# Side-chain replacements in a nanobody designed against MACF1

The starting design is a nanobody (VHH) that has no reliably modelled place to sit on its target, a segment of microtubule-actin cross-linking factor 1 (MACF1).

Target sequence: GPGGHMANFDFDVWRKKYMRWMNHKKSRVMDFFRRIDKDQDGKITRQEFIDGILASKFPTTKLEMTAVADIFDRDGDGYIDYYEFVAALHP

Starting nanobody: EVQLVESGGGLVQTGDSLRLSCAASGSTSPFLLMAWFRQAPGKQRELVARVLSSGTTLYADFAKVRFTISRDTAKQTVYLQMSSLRPEDTAVYYCAVLHNLRYYWGQGTQVTVSS

A model of the two together, with the target as the first chain:
């Protein structure tokens, strides 16, 4: 029941909300992450990824961002390949 | 369908140890990620630790010293060994897995640490 149970996170639902919000802001997702990527190597840290999206004021939660980061930190090395993330927004 | 069965919670004293277990089913392939989260009354749910199918772990700062996450891939089971428990560890502990781009949650198991 709802009292002791949380709804499952679903990336397809999340990505559609995120793309709608970015389009409304007239902002390109790739450009957003390129500004964060100091080394321009196509990767940013897990923390930069989470903090970046939360700081952008997209209505999401830390818990949801943990789930998204886990999806795209496939090696578990604490880095996000944001080219893979951006590609997944447009399946 | 993915199903998660948590066990091992209970009422314990400050300084005690407790081992949580969570058996996951509904997939023939190993889950990419298995994790423990917790939620104390009036607080947001927070990550405790997660472990990948490779064995790589990540811990929240509060858990790094006192808690150990491990998994048995053959049994699709994840464990959380908690030691030196404190009253602030009182929370509902939730098992979670990542499968097919979705997080699945267990119903939670209560851990209560008395002074």
């Amino acid at each position: 029941g709802p009292g002791g149970h949380m709804a499952n996170f679903d990336f397809d639902v999340w990505r559609k909300k995120y793309m709608r919000w970015m389009n409304h802001k007239k902002s390109r997702v790739m450009d957003f992450f390129r500004r964060i990527d100091k080394d321009q190597d196509g990767k940013i840290t897990r923390q930069e990824f989470i903090d970046g999206i939360l700081a952008s004021k997209f209505p999401t939660t830390k818990l949801e961002m943990t789930a998204v980061a886990d999806i795209f930190d496939r090696d578990g090395d604490g880095y996000i390949d944001y080219y893979e993330f951006v590609a997944a927004l447009h399946p | 369908e993915v199903q998660l069965v948590e066990s091992g919670g209970g009422l314990v004293q400050t300084g005690d140890s407790l081992r949580l277990s969570c058996a996951a089913s509904g997939s023939t392939s190993p889950f990419l990620l298995m994790a423990w989260f917790r939620q104390a009354p009036g607080k947001q749910r927070e990550l405790v630790a997660r472990v990948l199918s490779s064995g790589t772990t990540l811990y929240a700062d509060f858990a790094k010293v006192r808690f150990t996450i491990s998994r048995d891939t053959a049994k699709q089971t994840v464990y959380l060994q908690m030691s030196s428990l404190r009253p602030e560890d009182t929370a509902v502990y939730y098992c979670a897995v990542l499968h097919n781009l979705r997080y699945y949650w267990g119903q939670g198991t209560q851990v209560t640490v008395s002074s």

All structures and outcomes here are computed predictions, and none has been tested at the bench. Positions are numbered sequentially along each chain, with no antibody numbering scheme. Each mutant makes one replacement in the incumbent, the best design so far, and is compared with it.

## 1. L to R at position 52

With L to R at position 52, in CDR2, the nanobody likely ranks alongside the starting design as a binder. The replacement trades a hydrophobic side chain for a positive one, but neither version docks convincingly, so there are no trustworthy contacts to compare. The start remains the incumbent.

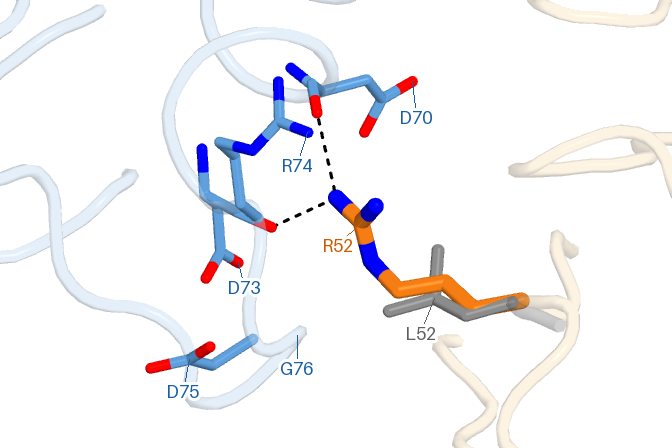
L to R at position 52 near target D70 and D73 to G76, with the old side chain gray, the new one orange and target residues blue. Only one of the repeated predictions is pictured each time, with dashes for its possible hydrogen bonds; the description keeps to bonds found in a majority of the models.

## 2. Y to H at position 103

Y to H at position 103, in CDR3, is predicted to hurt binding. Histidine is a smaller, more polar ring, but with both placements uncertain, contacts cannot explain the drop. Y103 stays.

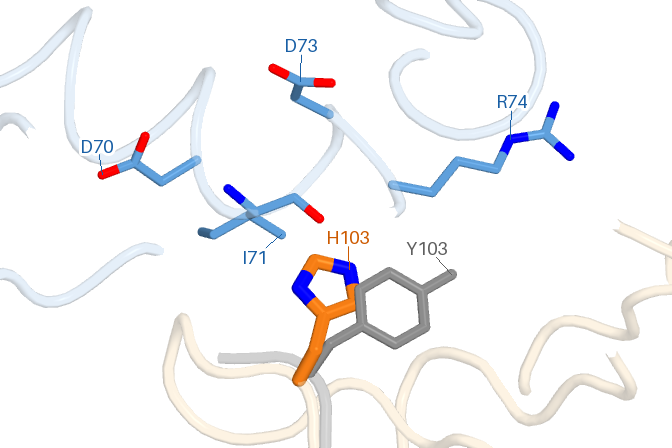
Y to H at position 103 near target D70, I71, D73 and R74, with the old binder laid onto the new pose.

## 3. L to R at position 101

With L to R at position 101, in CDR3, predicted binding improves greatly. The previously unplaced nanobody now docks with confidence. Its R101 forms a backbone-to-backbone hydrogen bond with target F11 and rests against F11 and I71.

No salt bridge appears for this arginine, so its value may lie in a long side chain that covers hydrophobic surface while its charged tip stays solvated. This mutant becomes the incumbent.

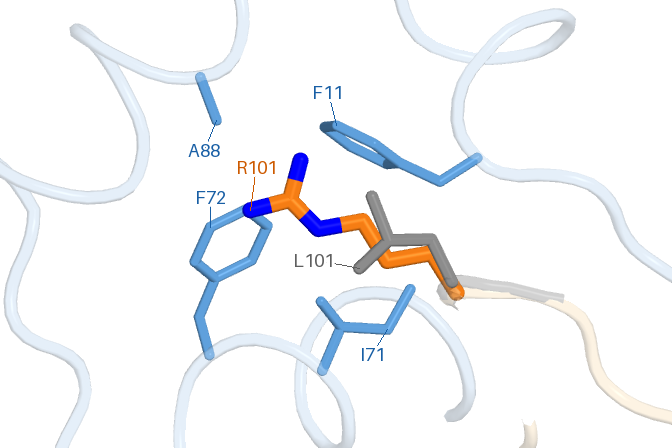
L to R at position 101, with target F11, I71, F72 and A88.

## 4. R to D at position 50

In CDR2, R to D at position 50 sharply decreases predicted affinity. The nanobody's R50 forms salt bridges with target D70 and D73, despite lying near the target's positive R46. With aspartate, the docking becomes unreliable, probably because attraction to those acids turns into repulsion. R50 is retained.

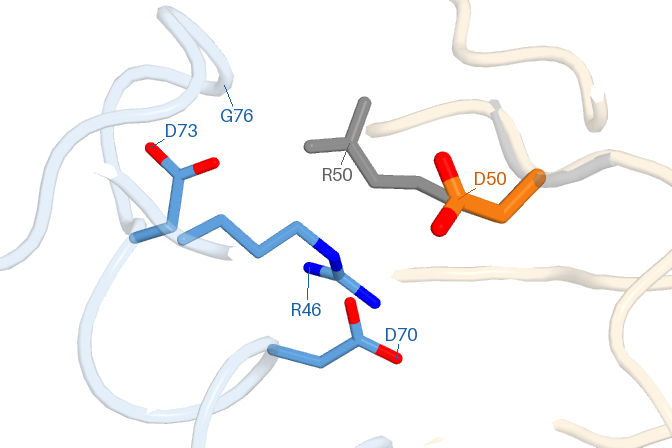
R to D at position 50 with target R46, D70, D73 and G76, the mutant laid onto the earlier design's pose.

## 5. Y to F at position 103

Y to F at position 103 is predicted to be very harmful to binding. In the incumbent, Y103 pairs its backbone with that of target F9, lies against A67 and D70, and hydrogen-bonds to D70. Phenylalanine lacks only the hydroxyl, yet the mutant has no dependable placement. That points to the hydroxyl's bond with D70 as an anchor, and tyrosine stays.

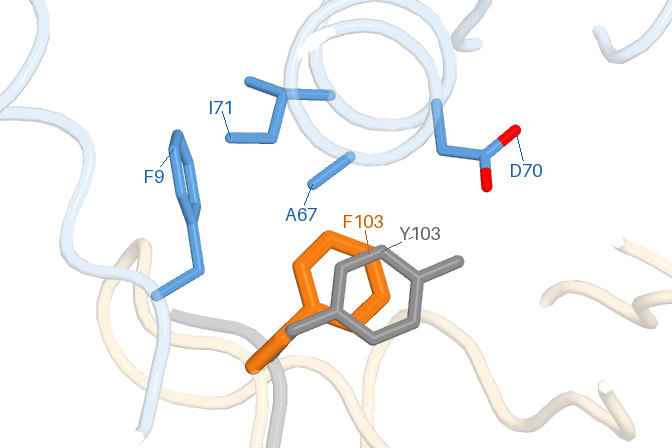
Y to F at position 103, with target F9, A67, D70 and I71.

## 6. R to K at position 102

With R to K at position 102, in CDR3, the nanobody likely ranks above the incumbent. R102 both rests on target D10 and forms a salt bridge with it, whereas K102 keeps only the close contact. Lysine preserves the charge with a smaller tip, but the contacts do not explain the gain. K102 is carried forward with R101.

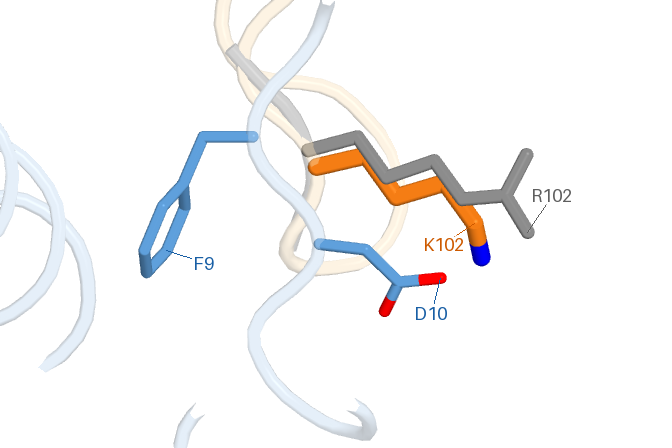
R to K at position 102, with target F9 and D10.

## 7. L to N at position 98

L to N at position 98, in CDR3, is expected to hurt binding badly. The nanobody's L98 nestles against target D70 and I71, while the asparagine mutant cannot be placed with confidence. A small polar amide is probably a poor substitute for leucine beside the hydrophobic I71. The incumbent stands.

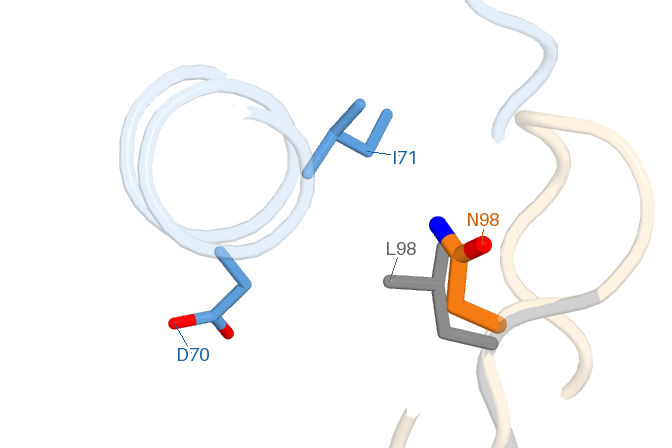
L to N at position 98, with target D70 and I71.

## 8. L to E at position 98

With L to E at position 98, modelled binding weakens greatly. Glutamate keeps the contact with target I71, gives up D70 and forms a salt bridge with R74. Elsewhere, nanobody L32 meets target R74, and K102 gains a salt bridge to target D10.

The added contacts apparently cannot pay for losing leucine's hydrophobic fit and bringing a negative charge near D70. L98 stays.

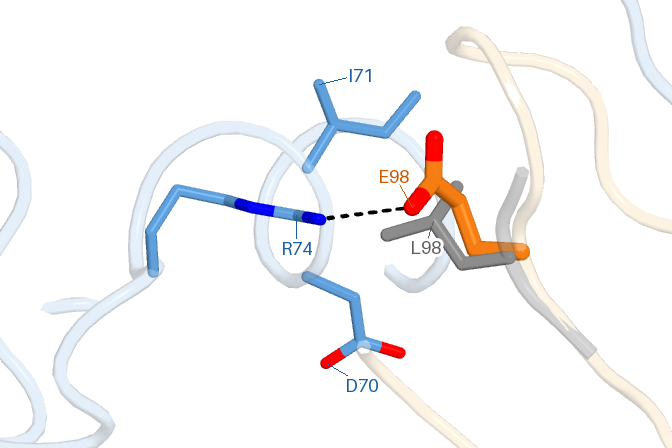
L to E at position 98, with target D70, I71 and R74.

## 9. Y to W at position 103

Y to W at position 103 greatly lowers the computed affinity. Tyrosine's contacts with target F9, A67 and D70 give way to an uncertain placement. Tryptophan can donate a hydrogen bond, but from a bulkier ring and at a different angle, so it probably cannot serve D70 as the hydroxyl does. The mutant is dropped.

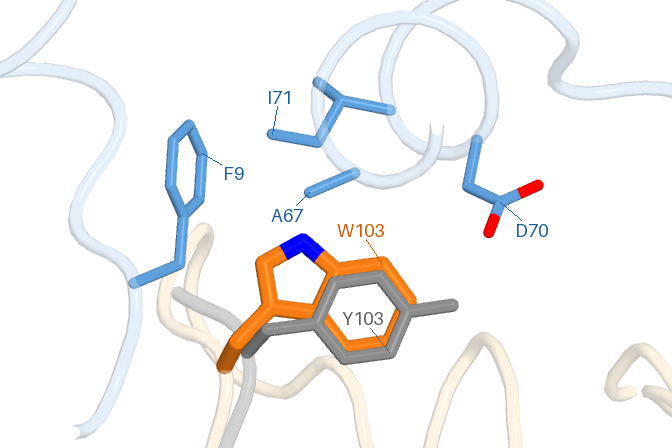
Y to W at position 103 with target F9, A67, D70 and I71, the mutant laid onto the earlier design's pose.

## 10. Y to S at position 104

For predicted binding, Y to S at position 104, in CDR3, is highly detrimental. Both residues only graze target N8, so direct contacts do not account for the loss. The ring might support the shape of the nanobody's own loop, though that is a guess. Y104 is kept.

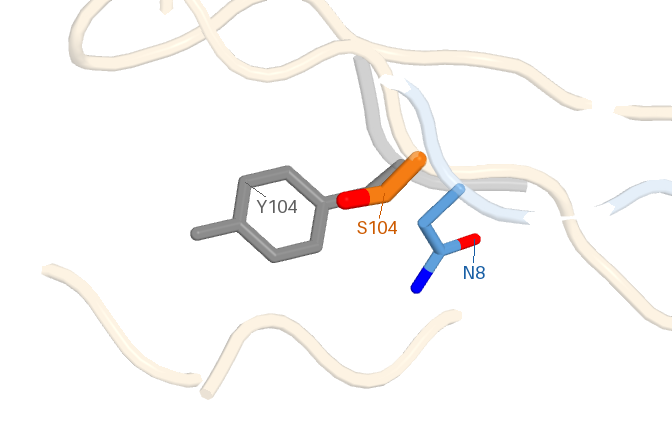
Y to S at position 104, with target N8.

## 11. R to E at position 101

With R to E at position 101, the nanobody likely ranks far below the incumbent. R101 now lies across target F11, I71 and F72 and keeps its backbone bond to F11, while the glutamate mutant has no convincing docking. The shorter side chain presumably covers less of that patch, and its charge may suit this acid-rich face poorly. Arginine stays.

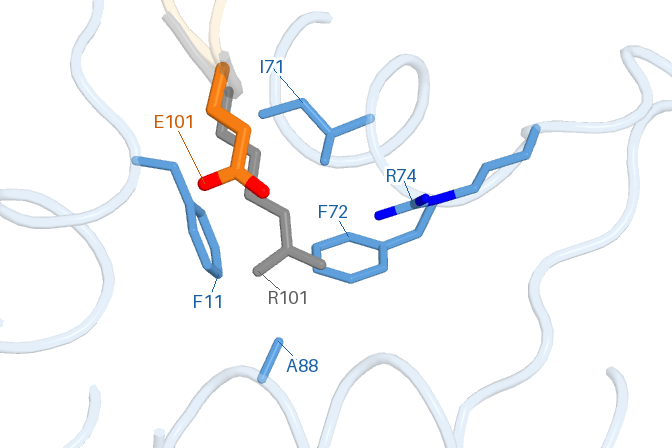
R to E at position 101, with target F11, I71, F72, R74 and A88.

## 12. L to Q at position 98

L to Q at position 98 is predicted to hurt binding severely. Leucine's fit against target D70 and I71 is again replaced by an unreliable placement. Glutamine is neutral and longer than asparagine, so the common problem with N, E and Q appears to be polarity. L98 remains.

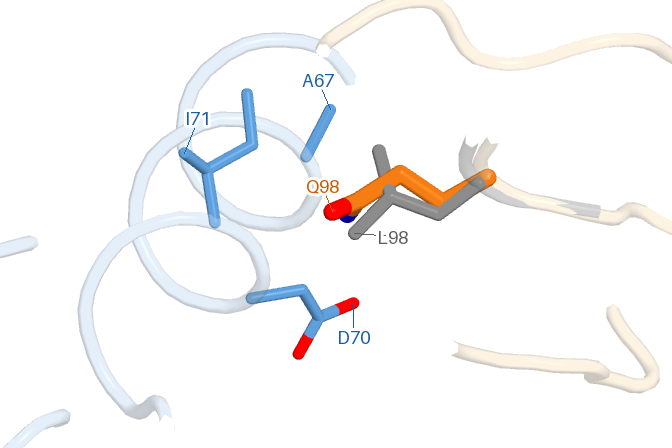
L to Q at position 98, with target A67, D70 and I71.

## 13. R to K at position 50

With R to K at position 50, expected binding improves by a wide margin. Lysine keeps the salt bridge to target D70, loses the one to D73 and is still near R46. Elsewhere, nanobody W105 gains contact with target M6, and nanobody T56 parts from target G76.

The slimmer cation may let the nanobody settle more comfortably while still pairing with D70, although the contacts alone do not explain so large a gain. K50 joins R101 and K102 in the incumbent.

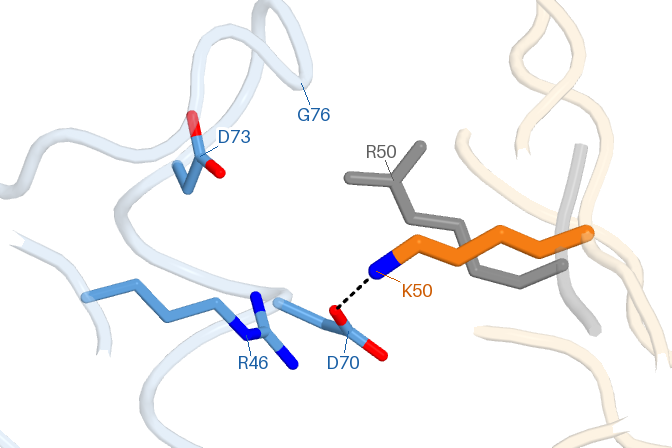
R to K at position 50, with target R46, D70, D73 and G76.

## 14. Y to K at position 103

Y to K at position 103 steeply reduces predicted affinity. Tyrosine lies against target F9, A67 and D70, with hydrogen bonds to D70 and the F9 backbone. The lysine mutant docks differently, with K103 bonding to the backbone of target D73 and R74. A flexible cation apparently cannot replace a ring that holds a hydroxyl in position, so Y103 stays.

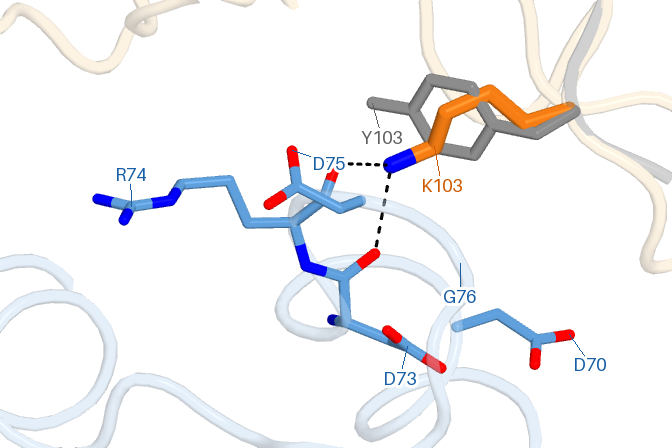
Y to K at position 103 near target D70 and D73 to G76, with the old binder laid onto the new pose.

## 15. K to Y at position 50

K to Y at position 50 is computed to be very harmful to binding. The salt bridge to target D70 disappears and the nanobody adopts another pose, in which Y50 touches target A88 and P91 and hydrogen-bonds to the A88 backbone. Together with the aspartate result, this suggests that the position needs a positive charge. K50 is retained.

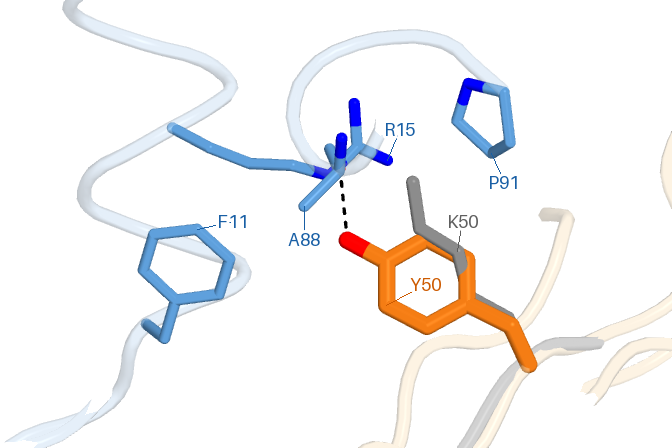
K to Y at position 50 near target F11, R15, A88 and P91, with the old binder laid onto the new pose.

## 16. R to A at position 101

With R to A at position 101, the nanobody likely ranks well below the incumbent, a large loss. Arginine covers target F11, I71 and F72, whereas alanine only brushes F11 and I71. The pose shifts and the backbone bond to F11 is lost. Alanine has the same backbone groups, so the long side chain probably holds them in register. R101 stays.

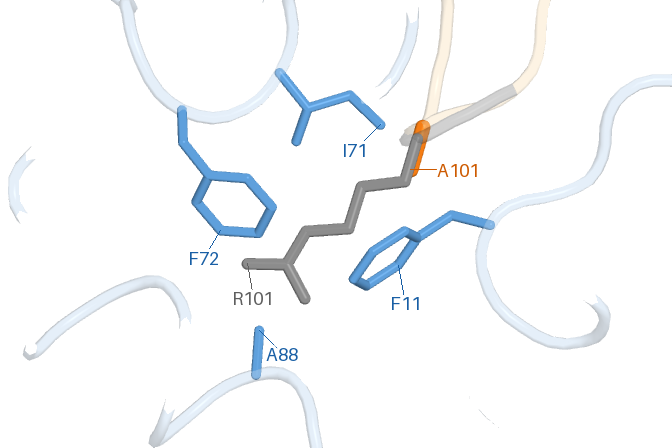
R to A at position 101, with target F11, I71, F72 and A88.

## What this target wants from a binder

The best design overall is mutant 13, which carries L to R at position 101, R to K at position 102 and R to K at position 50. It is predicted to bind far better than the start, with a confidently modelled interface.

Final sequence: EVQLVESGGGLVQTGDSLRLSCAASGSTSPFLLMAWFRQAPGKQRELVAKVLSSGTTLYADFAKVRFTISRDTAKQTVYLQMSSLRPEDTAVYYCAVLHNRKYYWGQGTQVTVSS

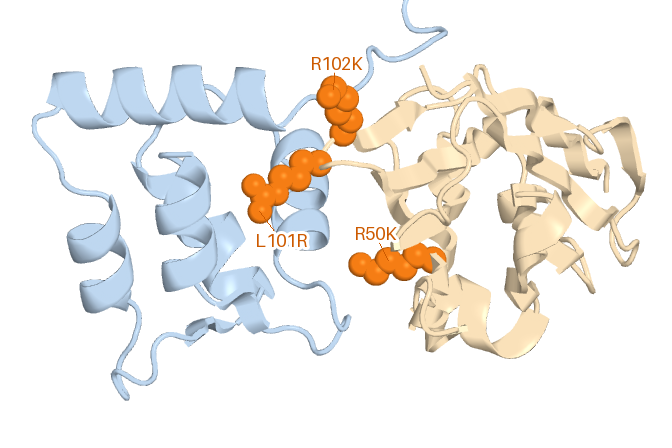
The final complex, with the target pale blue, the nanobody pale orange and side chains that differ from the start as orange spheres.

The predictions favor a CDR3 that hydrogen-bonds to the backbone of target N8, F9 and F11 while covering the helical residues A67, D70, I71 and F72. They favor a long arginine at nanobody position 101 over the hydrophobic patch, leucine at 98 against target I71, and tyrosine at 103 for its ring and its bond to target D70. Tyrosine is also preferred to serine at 104, for unclear reasons.

Beside the target's acids, lysine is favored over arginine, both at position 50 facing D70 and at 102 facing D10. Around this core, nanobody F37, R45 and W105 meet the target's M6 and L63 patch, L33 meets target D70, and L52 meets target D75. Their individual importance in this pose is untested.

The predictions argue against polar residues at 98, an acid or tyrosine at 50, shorter side chains at 101, and any of the tested substitutes for Y103. Extra salt bridges are a poor guide here: both favorable lysine replacements lose one, while glutamate at 98 adds some and is predicted to bind far worse.